# Variants of a minibinder against a HIT domain-containing protein

The target is a HIT domain-containing protein from Cytobacillus.

Target sequence: MNSCAICEKQFTHKREVIYSNDRWMLVAVESRTALGYLHLETKRHIEHWHDLNEAEQHDFFHIVKVVEIALKEVIGSERLYMTSMNELVRHLHFHLIPRLKGSAKRGLPFISEVIGGAPSVSLKEMDWVKGLKTHFVQV

Starting binder sequence: GRFRLIARGDSDGDFGAAMRRDVAAFYDAFARYYGNPDGDNVEFVVFDFDDDDGYMLIIYYNRRTNDFRYYLYRYDDDN

The two are predicted to dock like this:
């Protein structure tokens, strides 16, 4: 039985997809804890960072550069953190977590707070998704 | 190519010991999101990008002991 939740979610197409190519899928995460929170997922079912082939690695860095620029322009972010933890979900994907100017925390403490986040006032009211999609049309 | 190892160590060294609580909390945040794995050992990768540069931190973490090894790389986008 295939138990990969990410493969299933990619197949159903029920998520807000920002950008997709043959190798990667970039989706908006409807989190209550952070503005601009995204997942960047491999389309191939691989488990580890070192499993990426050369084309996937090349695409990864180009996509991330576009994301960082777009988030700075659309939501005013100052930094972009990305993180993946294998073994928990055995399909390589990255949490892309922008840090806005004025945040009290940085680095691992900031990322941990966003991912582990307690319910917060909704950030879903901002229409940043359209802004991001526009940036990828230009790529 | 683009990644250069600039530091490595483990949770017993000065830098690693200072990070123990943050690394454990980072794992716990992911575990709340996804649940715990069957095995004890977890690999996680953290990137911190600013413009064309950045850092990549790879951590090999044991969730039972809270021990870890780490590798810190500098990334340069100047091929």
């Amino acid at each position: 039985m295939n138990s990969c939740a990410i493969c299933e979610k990619q197949f159903t197409h029920k998520r807000e997809v920002i950008y997709s190519n043959d190798r990667w899928m970039l989706v908006a995460v409807e989190s209550r804890t952070a503005l601009g929170y995204l997942h960047l997922e491999t389309k191939r079912h691989i488990e580890h960072w070192h499993d990426l082939n050369e084309a996937e690695q090349h695409d990864f860095f180009h996509i991330v550069k576009v994301v960082e620029i777009a988030l700075k322009e659309v939501i005013g972010s100052e930094r972009l953190y990305m993180t993946s933890m294998n073994e928990l979900v055995r399909h390589l994907h990255f949490h892309l977590i922008p840090r806005l100017k004025g945040s009290a925390k940085r680095g691992l403490p900031f990322i941990s707070e966003v991912i582990g986040g307690a319910p917060s006032v909704s950030l879903k009211e901002m229409d940043w998704v359209k802004g991001l999609k526009t940036h990828f049309v230009q790529v | 190519g683009r990644f250069r190892l600039i530091a490595r160590g483990d949770s017993d060294g000065d830098f690693g010991a200072a990070m123990r609580r943050d690394v454990a909390a980072f794992y716990d945040a992911f575990a709340r999101y996804y649940g715990n794995p069957d095995g004890d050992n977890v690999e996680f990768v953290v990137f911190d990008f600013d413009d064309d540069d950045g850092y990549m931190l790879i951590i090999y973490y044991n969730r039972r002991t809270n021990d870890f090894r780490y590798y810190l790389y500098r990334y340069d986008d100047d091929n």

All structures and effects described here come from computation, and none has been measured by experiment.

## V46→I

Binder V46, in strand 2, rests against target L108. Is V46→I predicted to bind better than, worse than or the same as the incumbent, here the starting design?

About the same, so valine stays. Isoleucine also meets L108, and its extra carbon seems to add little.

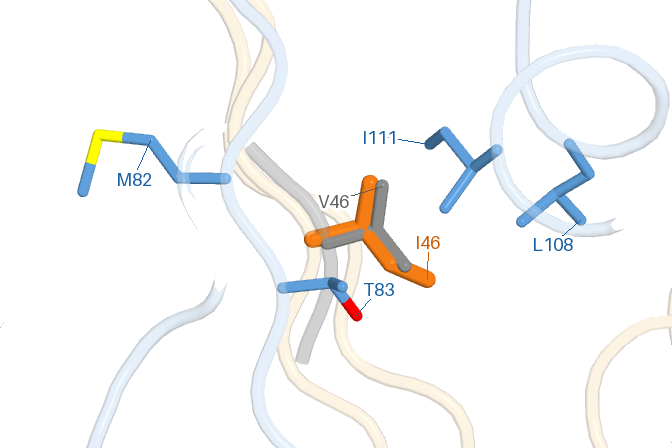
V46→I is shown with the old side chain in gray, the new one in orange and target M82, T83, L108 and I111 in blue. Dashes in these pictures mark polar contacts in a single prediction; a bond that most other predictions lack is treated as absent in the text.

## N36→W

Binder loop residue N36 only grazes target L88. Would you expect N36→W to loosen the binder's hold?

No, the predicted hold is essentially unchanged, and asparagine stays. Tryptophan also just brushes L88, so its large ring probably goes unused.

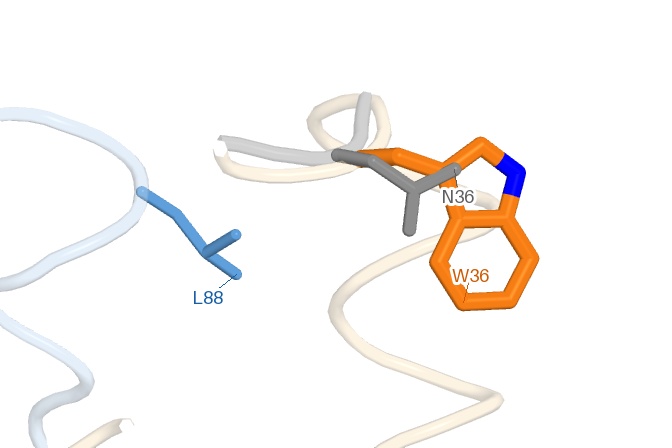
N36→W is shown with target L88.

## F49→D

Binder F49, in strand 2, lies against target F61, V64 and M82 and pairs its backbone with L80. In what direction, if any, would F49→D move predicted binding?

Downward, so phenylalanine stays. The variant cannot be placed reliably on the target, but a carboxylate is probably costly to bury among these nonpolar side chains.

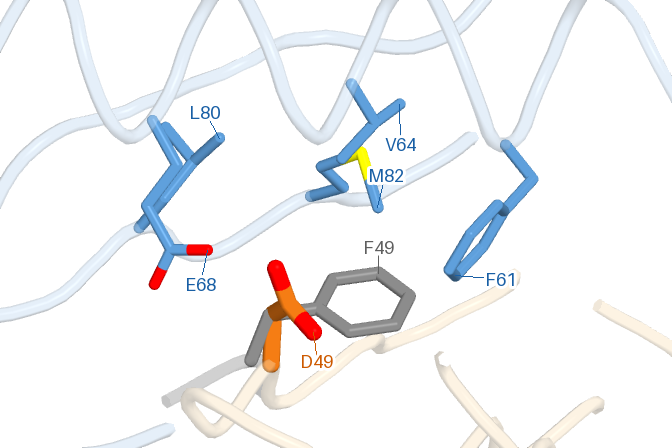
F49→D is shown with target F61, V64, E68, L80 and M82.

## F44→T

Binder F44, also in strand 2, leans on target M85. Should you expect F44→T to boost binding?

No, a decline is predicted, and the incumbent stands. The modelled complex is too uncertain to supply new contacts. Small, polar threonine probably covers the methionine less well than a ring does.

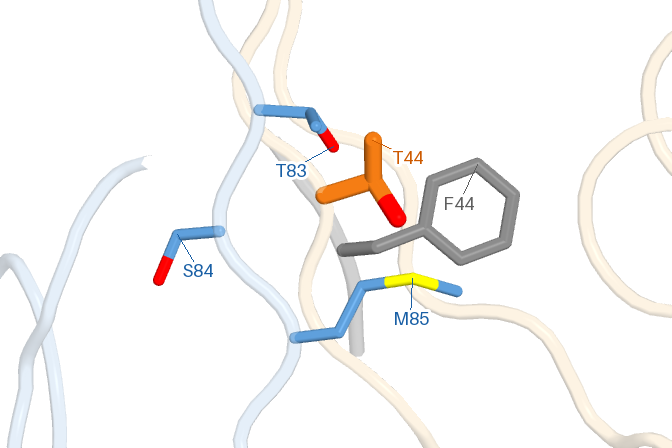
F44→T is shown with target T83, S84 and M85.

## P37→D

Binder loop residue P37 touches target E87 and L88. Is P37→D predicted to improve on the incumbent?

Yes, and the replacement is carried forward. Aspartate itself hardly reaches L88. However, binder Y33 now hydrogen-bonds to target H39 and touches I115, and binder N36 hydrogen-bonds to the backbone of target L88, while binder F26 and F30 give up some contacts. Removing the rigid proline may let the loop and neighboring helix settle differently.

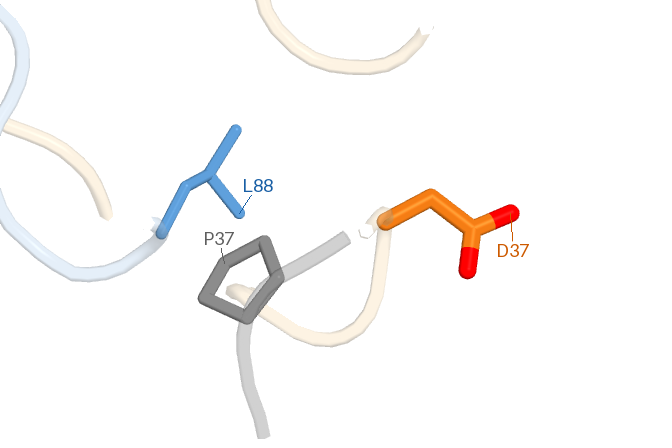
P37→D is shown with target L88, with the old binder laid onto the new pose.

## A29→K

Binder A29, in helix 1, sits against target S112 and I115. Does predicted binding survive A29→K intact?

No, it weakens sharply in the model, so alanine stays. No trustworthy arrangement of the complex emerges. A long, charged lysine probably cannot fit where a methyl group lets the helix lie close.

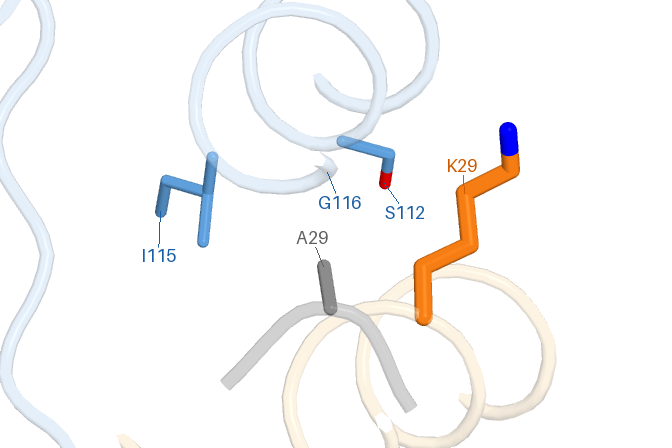
A29→K is shown with target S112, I115 and G116.

## R32→K

Binder R32, in helix 1, hydrogen-bonds to the backbone of target G116. Is R32→K better, worse or the same for predicted binding?

Far worse, so arginine stays. Lysine finds no lasting contact, and binder Y33 loses target H39 and H95 while gaining a hydrogen bond to the target's own R32. Positive charge alone appears insufficient, so arginine's reach or flat guanidinium group may matter.

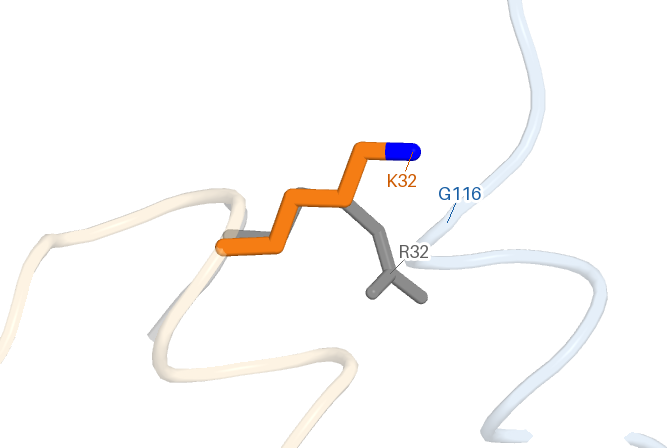
Binder R32→K is shown with target G116.

## G39→A

Binder loop residue G39 skims target E87 and L88. Would you expect G39→A to loosen the hold?

No, it is predicted to tighten it, and this variant becomes the incumbent. Alanine settles against target E87. Other contacts shift, with binder Y27 moving from target M85 to L88 and binder F26 regaining target M85. The methyl group may both add contact and steady a flexible loop.

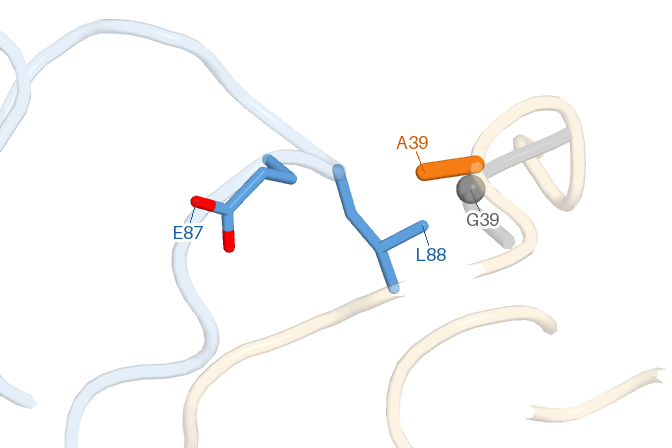
G39→A is shown with target E87 and L88.

## V45→I

Binder V45, in strand 2, touches target F94 and makes backbone hydrogen bonds with T83 and S84. Which way, if any, would V45→I move binding?

The prediction stays about level, and valine remains. Isoleucine keeps those contacts and also reaches target W49. The unchanged backbone pairing may matter more than the added bulk.

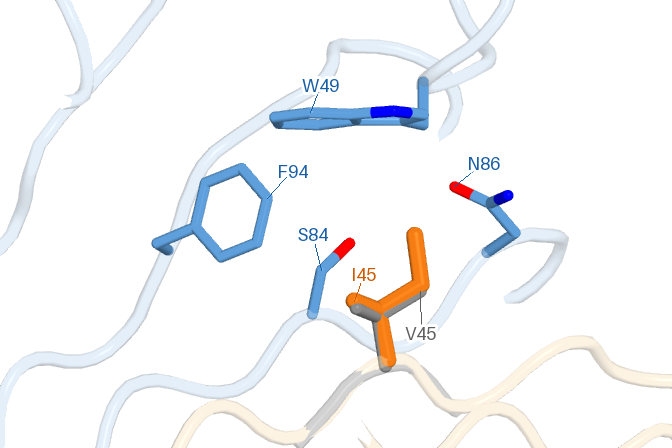
V45→I is shown with target W49, S84, N86 and F94.

## D77→E

Binder loop residue D77 forms a salt bridge with target K65. Should you expect a boost from D77→E?

No, expect little change in binding, so aspartate stays. Glutamate makes the same bridge, presumably because the flexible lysine accommodates either length of acid.

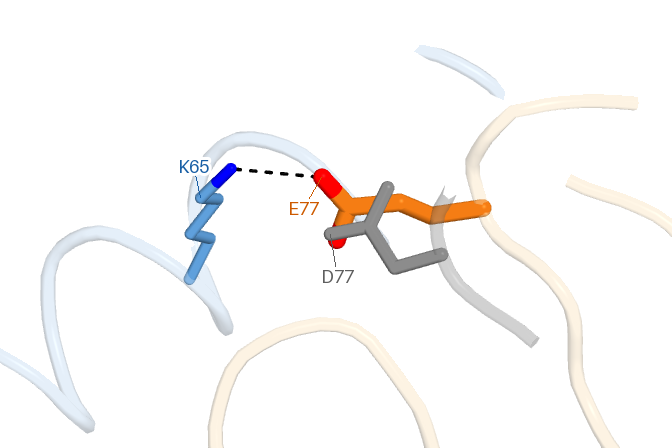
D77→E is shown with target K65.

## F49→I

In the incumbent's strand 2, F49 still contacts target F61, V64 and M82. Is F49→I predicted to be an improvement?

No, the two are roughly equal, and phenylalanine is retained. Isoleucine gives up the ring's contacts but pairs its backbone with target L80, while binder D50 gains a salt bridge to target R79. These gains may offset the loss, and isoleucine, unlike aspartate, brings no charge to the nonpolar patch.

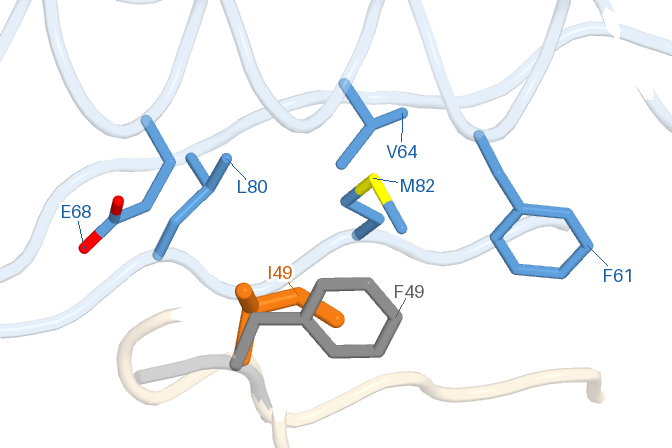
F49→I is shown with target F61, V64, E68, L80 and M82.

## Y27→F

Binder Y27, in helix 1, rests on target L88. Does binding survive Y27→F intact?

Yes, and it is predicted to improve, so F27 joins the incumbent. The ring now touches both target M85 and L88, while binder F26 trades packing against target M85 for S112. Without the hydroxyl, the ring probably suits this greasy surface better.

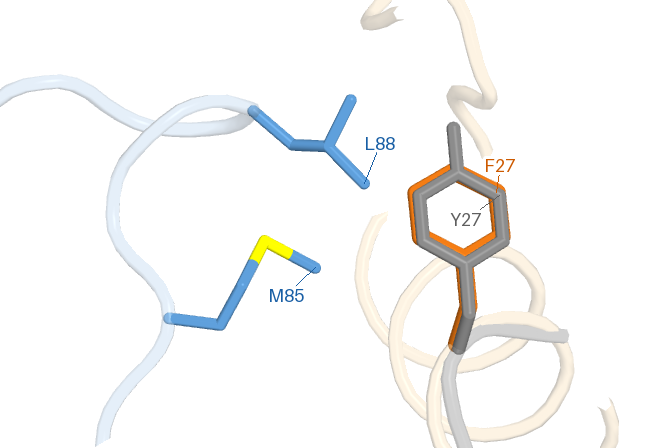
Y27→F is shown with target M85 and L88.

## R32→L

In the incumbent's helix 1, R32 now only brushes target R32 and G116. Is R32→L predicted to bind better, worse or the same?

Far worse, and arginine is kept. Leucine makes only glancing contact with target G116, binder F26 loses target S112, and binder Y33 loses target H39. Arginine may help position the helix, but these contacts do not explain so large a drop.

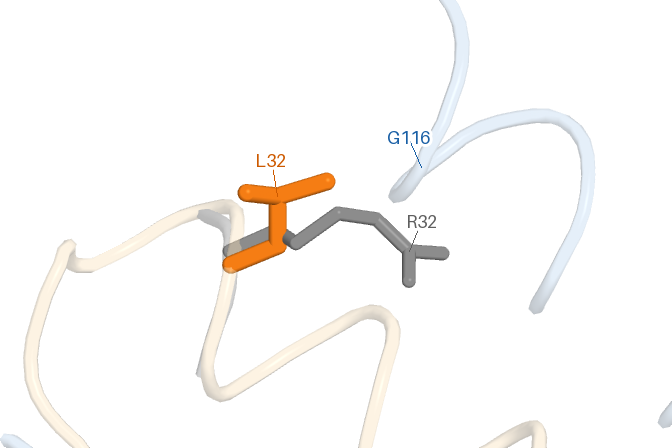
Binder R32→L is shown with target G116.

## D37→N

Binder loop residue D37 scarcely meets target L88. Would you expect D37→N to loosen the hold?

No, the computed hold is much the same, and aspartate stays. Asparagine leaves the contacts as they are. This suggests that the benefit at this position comes from removing proline and depends little on negative charge.

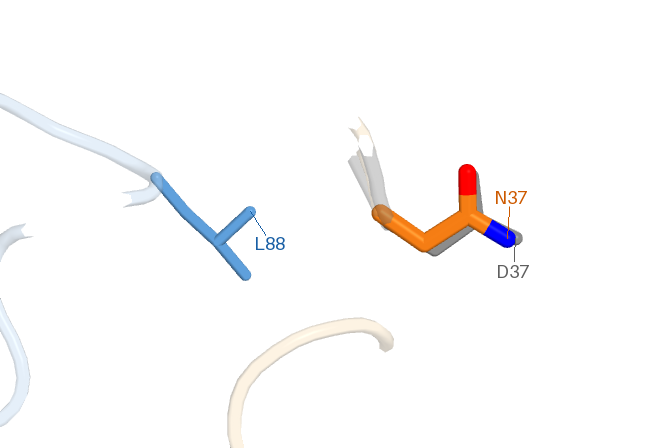
D37→N is shown with target L88.

## F26→L

Binder F26, in helix 1, nestles against target T83, L108, I111 and S112. In what direction, if any, would F26→L move predicted binding?

Upward, and the replacement is carried forward. Leucine lacks the ring's packing but makes a backbone hydrogen bond to target S112. Binder D22 reaches target L108 and binder R32 regains its bond to target G116, although binder N36 loses its bond to target L88. A smaller side chain may let the helix seat more comfortably.

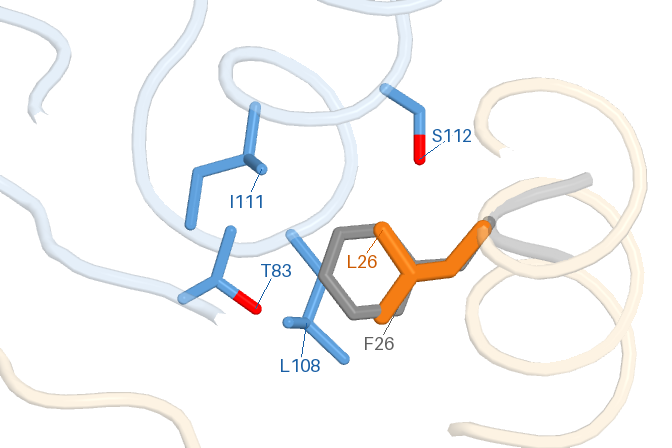
F26→L is shown with target T83, L108, I111 and S112.

## V45→L

Binder V45 still ties strand 2 to target T83 and S84 and touches F94. Should you expect V45→L to boost binding?

No, little change is predicted, so valine remains. Like isoleucine, leucine keeps these contacts and adds target W49, again suggesting that extra bulk buys little here.

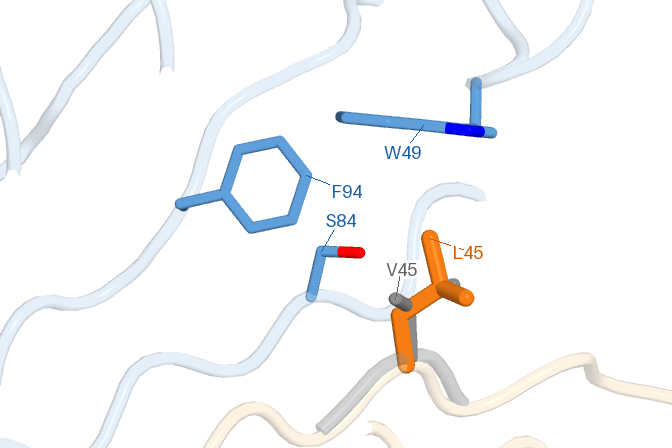
V45→L is shown with target W49, S84 and F94.

## The resulting design

The best design combines F26→L, Y27→F, P37→D and G39→A. It is predicted to bind far better than the start, and its interface is modelled with confidence.

Final binder sequence: GRFRLIARGDSDGDFGAAMRRDVAALFDAFARYYGNDDADNVEFVVFDFDDDDGYMLIIYYNRRTNDFRYYLYRYDDDN

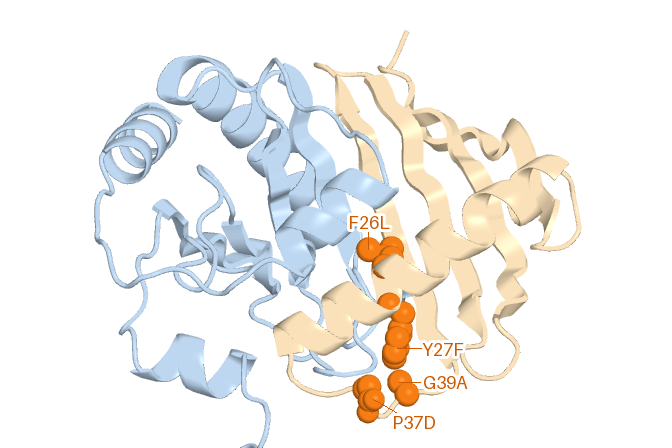
The final complex shows the target in pale blue and the binder in pale orange, with the side chains from F26→L, Y27→F, P37→D and G39→A as orange spheres.

## What this target wants from a binder

The predictions favor a binder strand that pairs with the target's sheet, through V45 to target S84 and F47 to target M82, and covers the nearby nonpolar surface. They prefer phenylalanine to threonine at binder position 44 and accept valine, isoleucine or leucine at 45. Position 49 takes phenylalanine or isoleucine but fares worse with aspartate. Binder acids at 48 and 50 to 52 meet target R79, K72 and K65, though no variant tests them or F47.

Along binder helix 1, the predictions favor leucine at 26, phenylalanine at 27, a small alanine at 29 and arginine at 32. The untested binder rings F30, Y33 and Y34 cover the region around target M85, H39, H93 and H95. In the following binder loop, aspartate or asparagine at 37 and alanine at 39 are favored over proline and glycine. The replacements most worth avoiding are lysine at 29 and lysine or leucine at 32, which bring the largest predicted losses.